Biochemist: The target is a CHRD domain-containing protein from a Balneolaceae bacterium, possibly just one domain of it: MKKITIAFTLSFIISMAGFGQATYNVALTGIEHVPPVGTPAFGNLEVWFDSDTLYVRGTFTDLVGQYWAGHIHFGEPGKTGNRLFRLKADLNENQREGSFHESENKFALRPAQRQALRNGNLYIVISSHRHQMGEIRGQIPRM

The starting antibody Fv, numbered sequentially along each chain, is: VH: EVQLVESGGGLVQPGGSLRLSCAASGFTFTSYSMHWVRQAPGKGLEWVGLIISDDGYTIYDPKFQDRATISADNSKNTAYLQMNSLRAEDTAVYYCARLKGKRFDYWGQGTLVTVSS VL: DIQMTQSPSSLSASVGDRVTITCRASRDIDDFLNWYQQKPGKAPKVLIYYADDLAEGVPSRFSGSGSGTDYTLTISSLQPEDFATYYCLQYDFYPLTFGQGTKVEIK

Modelled complex:
């Protein structure tokens, strides 16, 4: 009898463009939400930390409801927690897809929030009017 | 230019029914949620509910859910509010409004419903 | 449901006065708050969204502030066209709920 321990390795692409800082990919999906949401929606975000500030950019598509809000939450993988920061999105006309720009999505972290980032205990949620508690979610990797 | 025009108000007896219309123009109707807000004479604003016109999804204030039905006809760019079992306290001006960018950026002129015997 | 308590219900002020209107939510609404102005016989008009963002075409004498449960609309120097009724609206969760309104009258 053998046991297989599956270690989840977060795939990330290091971007050298413009910043000289490593960026981390965060995929937002319905299956990562707690509880899971059946949706074709998908977010493709990049996140990085520079000095005391966390930055978010990227896109999301195919929300089944119109965009309601985006937030960074405190919480371990598979858990839920309080809202920490509100994201600001530029939406397309039908409001079921949009983008985050880092100029509008930068968050100075207090020491406890910085420690949560180091521990991988921050996550991103996009909610819609059909899923006000969240439609898609992705865990921000340790950094 | 964005325009919202309500119609269908009037005098109705208690227990009666009425269907209000909100004709929209100047924007892609299926891209937005359309909301109904009412205001009794001399009183404040009260949200009734919404429709997302592209998929027909509706949300109501629970106070109205048993008596109100919101619908849309996308071929006419028109949202509807059906109110049944009307009471005197349903006397109000009924507005439709478009939600864009987390705010009601355009409103119609309102249509008056009077419930009186 | 999230209750919105607005105060005062009315006030009298002169042109040039600084006016403040407050709105309290029954729970934290994370700045999901708008301010609307309504003149008699007219539909409401948005002034402020996201608690402190000025809507297009709104004069800079209007400002919003606050967080959590407590929010304030300020008119820094009241003008003749500002005599109206003002409403806050929370949009954190459905049902959307308005404050009961504040009537600003000329004195």
């Amino acid at each position: 009898m053998k046991k297989i321990t599956i270690a989840f390795t977060l795939s990330f692409i290091i971007s050298m463009a413009g910043f000289g800082q490593a960026t981390y990919n965060v995929a937002l999906t319905g299956i990562e939400h707690v509880p899971p949401v059946g949706t074709p929606a998908f977010g493709n975000l990049e996140v990085w930390f520079d000095s005391d500030t966390l930055y978010v950019r990227g896109t999301f598509t195919d929300l089944v409801g119109q965009y309601w809000a985006g937030h960074i939450h405190f919480g371990e993988p598979g858990k839920t927690g309080n809202r920490l920061f509100r994201l600001k999105a530029d939406l397309n006309e039908n409001q079921r897809e949009g983008s985050f720009h880092e100029s509008e999505n930068k968050f100075a972290l207090r020491p406890a929030q910085r420690q949560a980032l180091r521990n991988g205990n921050l996550y991103i949620v996009i909610s819609s009017h059909r899923h006000q508690m969240g439609e898609i979610r992705g865990q921000i990797p340790r950094m | 230019e964005v325009q919202l025009v309500e119609s269908g108000g009037g005098l109705v007896q208690p227990g009666g029914s009425l269907r209000l219309s909100c004709a929209a123009s100047g924007f892609t109707f299926t891209s937005y949620s359309m909301h109904w807000v009412r205001q009794a004479p001399g009183k404040g604003l009260e949200w009734v509910g919404l429709i997302i016109s592209d998929d027909g999804y509706t949300i109501y204030d629970p106070k109205f859910q048993d008596r109100a039905t919101i619908s849309a006809d996308n071929s006419k760019n028109t949202a509807y509010l059906q109110m049944n079992s009307l009471r005197a306290e349903d006397t109000a001006v009924y507005y439709c409004a478009r939600l864009k960018g987390k705010r009601f950026d355009y409103w119609g002129q309102g249509t008056l419903v009077t419930v009186s015997s | 449901d999230i209750q919105m308590t607005q105060s005062p219900s009315s006030l009298s002020a002169s042109v040039g006065d600084r006016v403040t209107i407050t709105c309290r939510a029954s729970r934290d609404i994370d700045d999901f708050l708008n301010w609307y102005q309504q003149k008699p016989g007219k539909a409401p008009k948005v002034l402020i969204y996201y608690a402190d963002d000025l809507a297009e075409g709104v004069p800079s004498r209007f400002s919003g502030s606050g967080s959590g449960t407590d929010y304030t609309l300020t008119i820094s120097s009241l003008q003749p066209e500002d005599f109206a009724t003002y409403y806050c609206l929370q949009y954190d969760f459905y049902p959307l709920t308005f404050g009961q309104g504040t009537k600003v009258e000329i004195k």

Structural biologist: Every structure and outcome here is a computed prediction, and none is a laboratory measurement.

Biochemist: Is tyrosine in place of light-chain Asp30, in CDR-L1, predicted to be affinity-enhancing, affinity-reducing or neutral?

Structural biologist: Affinity-reducing, as modelled. Asp30 hydrogen-bonds to the target's His71 and makes a backbone hydrogen bond with its Arg86. The mutant cannot be placed reliably, so I can only infer that a bulky ring replaces those polar contacts poorly.

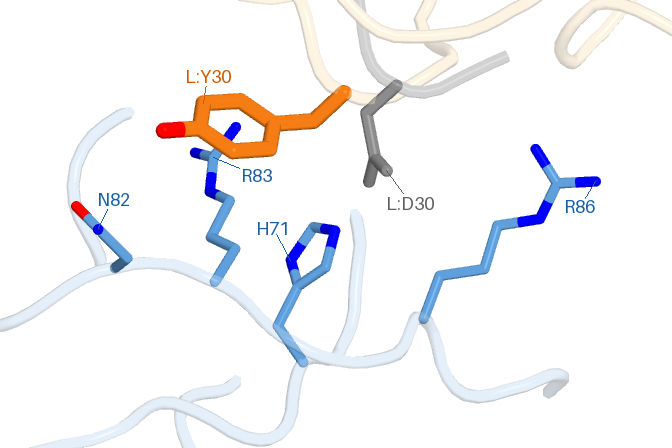
Tyrosine (orange) in place of light-chain Asp30 (gray), with the target's His71, Arg83 and Arg86 (blue). Here and below, any dashes link polar atoms that lie close in one sampled model; the text counts only contacts that most of the models share.

Biochemist: How does a mutant with asparagine in place of heavy-chain Ser31 and leucine in place of heavy-chain Ile52 compare with the starting design?

Structural biologist: It is predicted to outperform it and becomes the current lead. In CDR-H1, Asn31 keeps serine's contacts with the target's Gln66 and Asn94, adding a backbone hydrogen bond with Gln95 and contact with Glu93. In CDR-H2, Leu52 rests against the target's His129, as isoleucine does. The mutations arrive together, so neither can claim the gain.

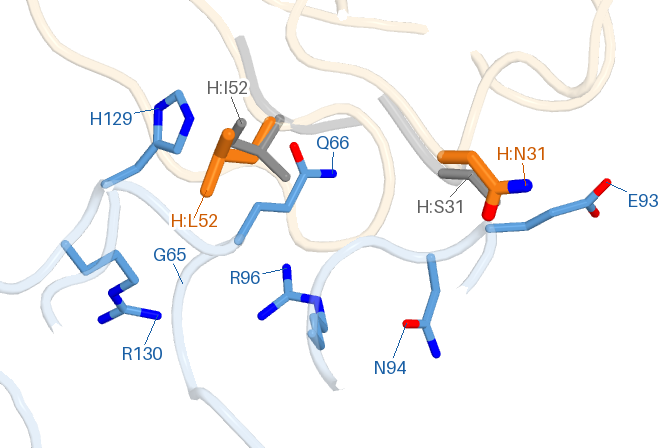
Asparagine and leucine in place of heavy-chain Ser31 and Ile52, with the target's Gln66, Glu93, Asn94 and His129.

Biochemist: Would one expect methionine in place of light-chain Asp30 to bind less well than the current lead?

Structural biologist: Yes, weaker binding is expected. Methionine keeps aspartate's contact with the target's Arg83 but loses the hydrogen bonds with His71 and Arg86, which this lead seems to need.

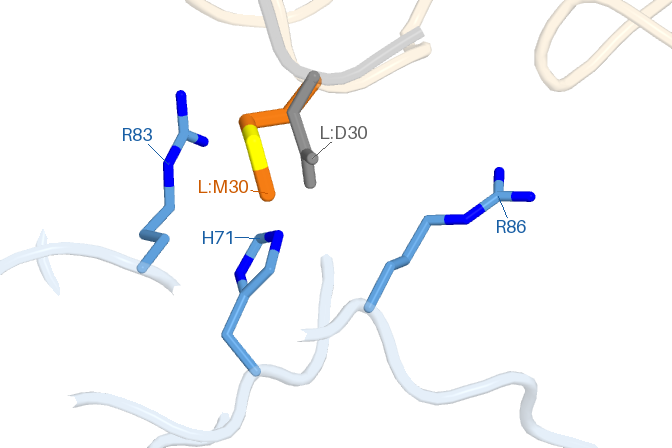
Methionine in place of light-chain Asp30, with the target's His71, Arg83 and Arg86.

Biochemist: Evaluate tryptophan in place of light-chain Asp31: better, worse or equivalent?

Structural biologist: A far worse binder, by prediction, with no dependable placement. In the current lead this CDR-L1 aspartate only grazes the target's Arg86, so direct contact explains little. Losing negative charge or adding bulk near that arginine may be responsible.

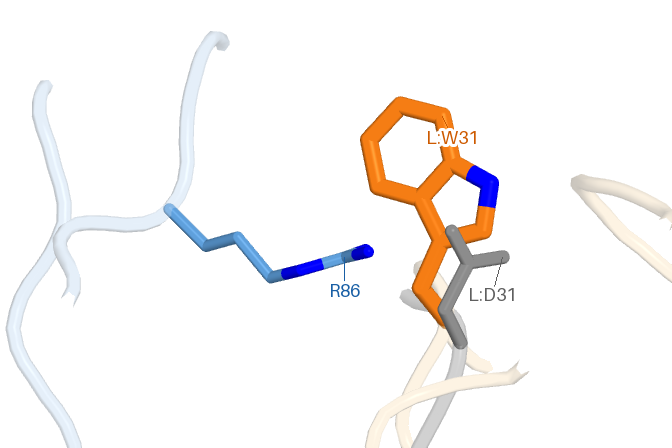
Tryptophan in place of light-chain Asp31, with the target's Arg86.

Biochemist: Does tyrosine in place of heavy-chain Lys102, in CDR-H3, give a stronger or weaker binder?

Structural biologist: Neither; it is predicted to be about on par, so lysine stays. Lysine lies against the target's Trp68 and hydrogen-bonds to its backbone, whereas tyrosine meets the target's Tyr67 and bonds to the backbone of Ala89. Elsewhere, light-chain Asp53 gains a salt bridge with the target's Lys88, while light-chain Phe93 loses Gln132 and Met133. Such gains and losses may cancel.

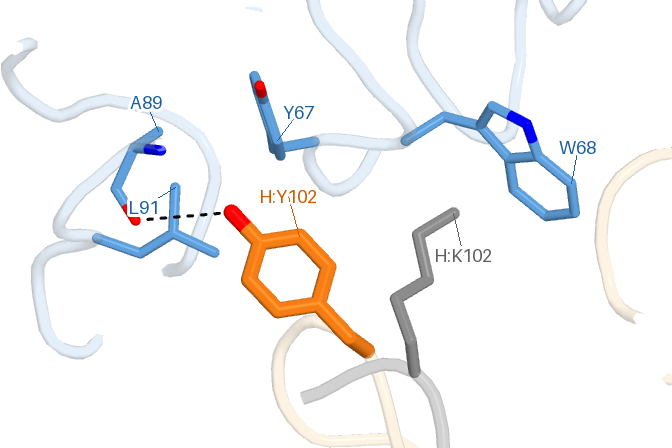
Tyrosine in place of heavy-chain Lys102, with the target's Tyr67, Trp68 and Ala89.

Biochemist: How would you classify lysine in place of light-chain Asp28, in CDR-L1?

Structural biologist: Strongly affinity-reducing in the prediction, which settles on no trustworthy arrangement. Asp28 only brushes the target's Arg83, but electrostatics act at a distance, and reversing the charge near an arginine-bearing surface plausibly causes repulsion.

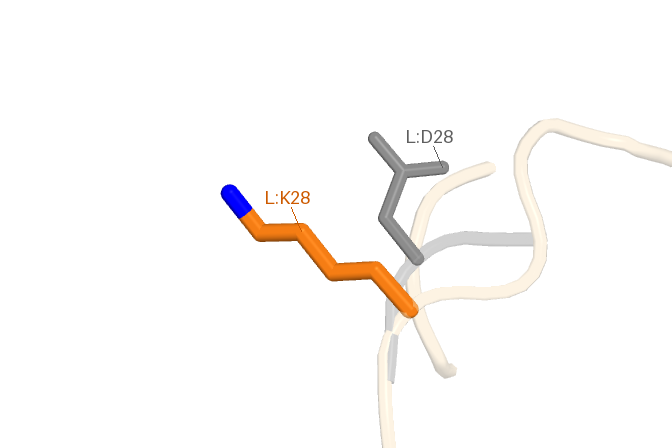
Lysine in place of light-chain Asp28, with no target residue close enough to be drawn.

Biochemist: How does tyrosine in place of light-chain Phe32, also in CDR-L1, compare with the current lead?

Structural biologist: It outperforms it in predicted affinity and becomes the new lead. Phenylalanine sits against the target's Ala69, His71 and Arg86. Tyrosine gives up Ala69, keeps the other contacts and adds a hydrogen bond to His71. The likely advantage is a polar group on a ring that already fits.

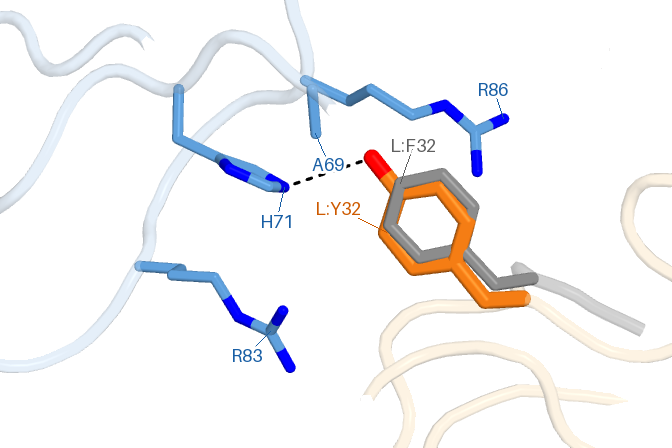
Tyrosine in place of light-chain Phe32, with the target's Ala69, His71 and Arg86.

Biochemist: With Tyr32 present, would one expect methionine in place of light-chain Asp30 to weaken binding?

Structural biologist: No, better binding is expected, and this mutant becomes the current lead. Aspartate's hydrogen bonds with the target's His71 and Arg86 go, along with a salt bridge to Arg83, while methionine nestles against Arg83 and Phe85. Only light-chain Tyr32 distinguishes this from the earlier methionine mutant. I infer that tyrosine now satisfies His71, freeing position 30 for hydrophobic contact.

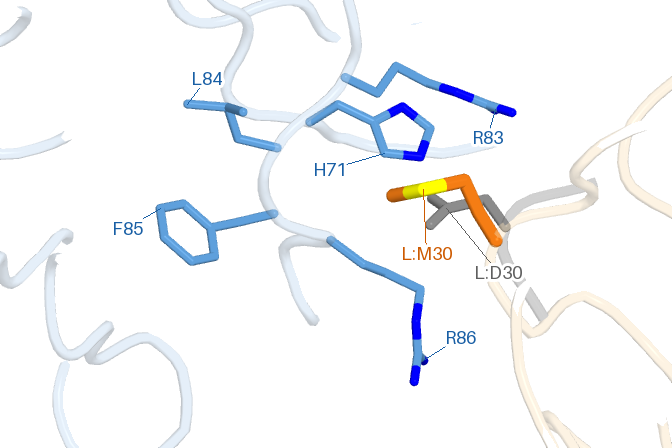
Methionine in place of light-chain Asp30, with the target's His71, Arg83, Phe85 and Arg86.

Biochemist: Is phenylalanine in place of heavy-chain Tyr57, in CDR-H2, better, worse or equivalent?

Structural biologist: Equivalent, as computed, so tyrosine stays. Either ring leans on the target's Arg130, suggesting that the hydroxyl contributes little here.

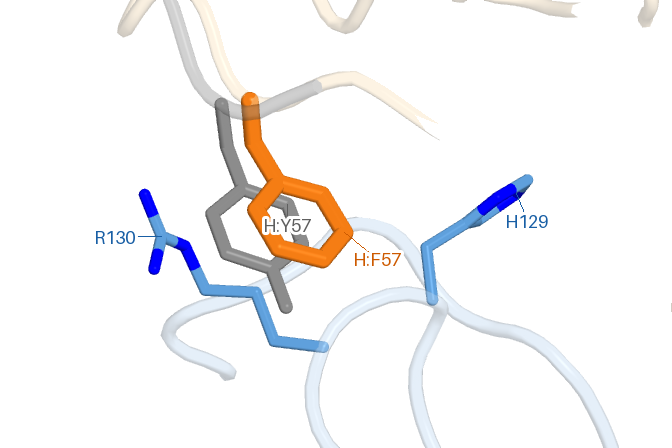
Phenylalanine in place of heavy-chain Tyr57, with the target's His129 and Arg130.

Biochemist: Does serine back in place of heavy-chain Asn31 strengthen or weaken binding?

Structural biologist: Neither; predicted binding is about level, and asparagine stays. Serine keeps the target's Glu93 and Gln95 but loses Gln66 and Asn94, while heavy-chain Thr28 gains a hydrogen bond to Glu93. This hints that heavy-chain Leu52 matters more in the earlier pair, although the light chain has since changed.

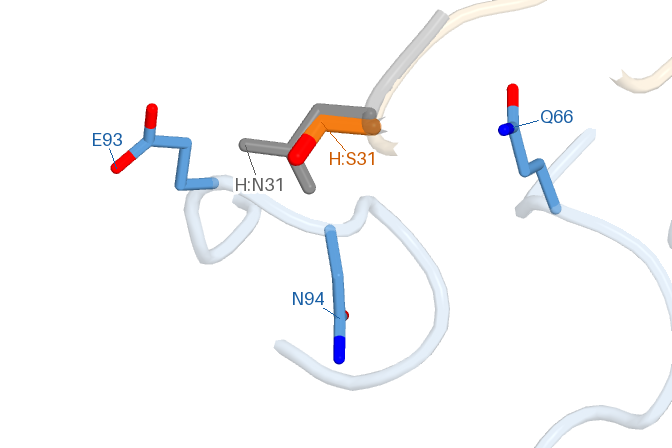
Serine in place of heavy-chain Asn31, with the target's Gln66, Glu93 and Asn94.

Biochemist: How would you classify arginine in place of heavy-chain Asp55, in CDR-H2?

Structural biologist: Neutral in the prediction, and it is not carried forward. Salt bridges with the target's Arg96 and Arg130 vanish, and the new arginine lies against Arg96 despite their like charges. Heavy-chain Leu52 gains contact with the target's Gln66, and light-chain Leu96 with its Trp68. These may compensate, but the contacts do not fully explain the tolerance.

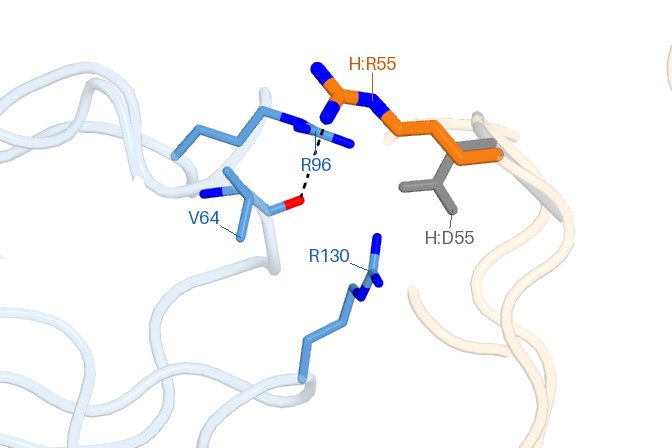
Arginine in place of heavy-chain Asp55, with the target's Val64, Arg96 and Arg130.

Biochemist: How does arginine in place of light-chain Tyr32 compare with the current lead?

Structural biologist: It is predicted to fall far short, and its position on the target is uncertain. The mutation removes the ring that lies against the target's His71 and Arg86 and hydrogen-bonds to His71. Positive charge beside Arg86 probably compounds the loss.

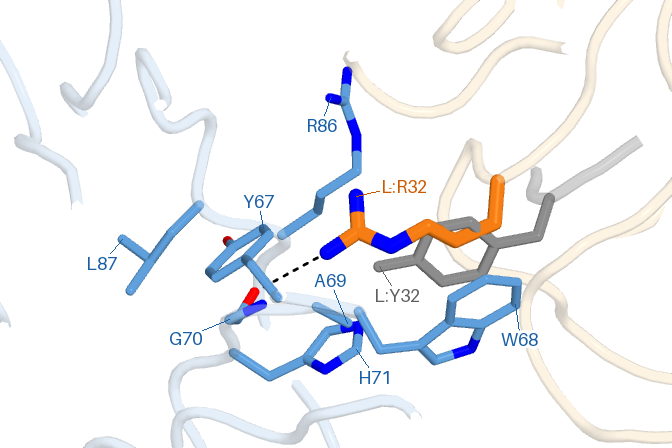
Arginine in place of light-chain Tyr32, with the target's Trp68, His71 and Arg86.

Biochemist: Would one expect weaker binding with phenylalanine in place of light-chain Tyr32 and leucine in place of light-chain Phe93?

Structural biologist: Yes, far weaker binding is expected, with no reliable model of the complex. With methionine at light-chain 30, removing the hydroxyl leaves neither position able to hydrogen-bond to the target's His71 as before. In CDR-L3, leucine also replaces a ring that contacts the target's Gln132 and Met133. The effects cannot be separated.

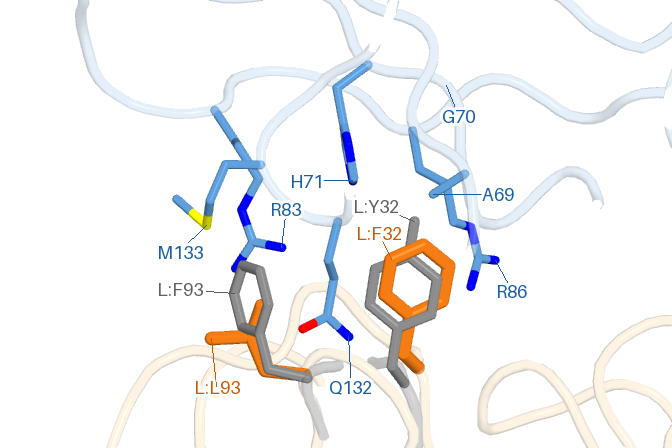
Phenylalanine and leucine in place of light-chain Tyr32 and Phe93, with the target's His71, Arg86, Gln132 and Met133.

Biochemist: Evaluate threonine in place of light-chain Tyr91, in CDR-L3: better, worse or equivalent?

Structural biologist: A better binder, by prediction, and it becomes the current lead. Both residues make only glancing contact with the target's Trp68, but light-chain Leu96 now settles against that tryptophan. The smaller side chain may let the loop fit more closely.

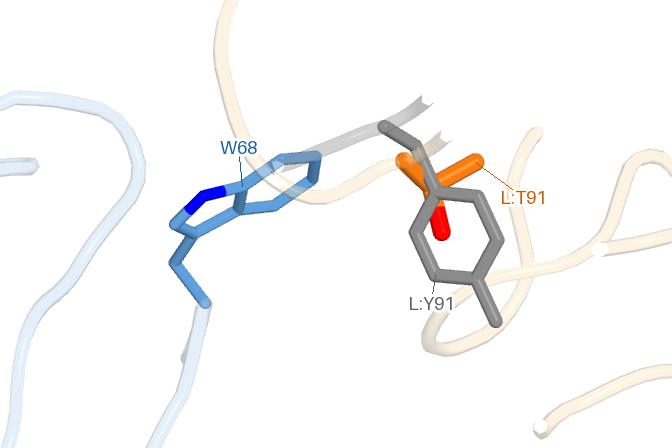
Threonine in place of light-chain Tyr91, with the target's Trp68.

Biochemist: Which design is best overall?

Structural biologist: This latest one, carrying heavy-chain Asn31 and Leu52 with light-chain Met30, Tyr32 and Thr91. It is predicted to bind far better than the start, through a confidently modelled interface: VH: EVQLVESGGGLVQPGGSLRLSCAASGFTFTNYSMHWVRQAPGKGLEWVGLILSDDGYTIYDPKFQDRATISADNSKNTAYLQMNSLRAEDTAVYYCARLKGKRFDYWGQGTLVTVSS VL: DIQMTQSPSSLSASVGDRVTITCRASRDIMDYLNWYQQKPGKAPKVLIYYADDLAEGVPSRFSGSGSGTDYTLTISSLQPEDFATYYCLQTDFYPLTFGQGTKVEIK

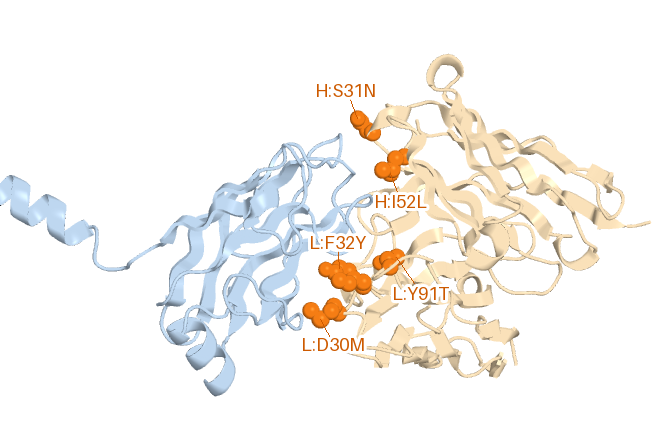
The whole final complex, with the target pale blue, the binder pale orange and side chains that differ from the start as orange spheres.

Biochemist: What does this target want from a binder?

Structural biologist: The predictions favor an aromatic hydrogen-bonding residue at light-chain 32, facing the target's His71 and Arg86. With that tyrosine present, they favor methionine at light-chain 30, against Arg83 and Phe85; without it, aspartate does better.

The target's Trp68 is enclosed by light-chain Tyr94 and Leu96 and heavy-chain Lys102, and a small residue is preferred nearby at light-chain 91. Light-chain Asp53 and Asp92 and heavy-chain Asp54 pair with the target's Lys88, Arg83 and Arg96 respectively, though no mutant tests them. Heavy-chain 31, 55, 57 and 102 tolerate the alternatives tried.

The predictions argue against positive charge at light-chain 28 or 32, tryptophan at light-chain 31, and leaving the target's His71 without a hydrogen-bonding partner.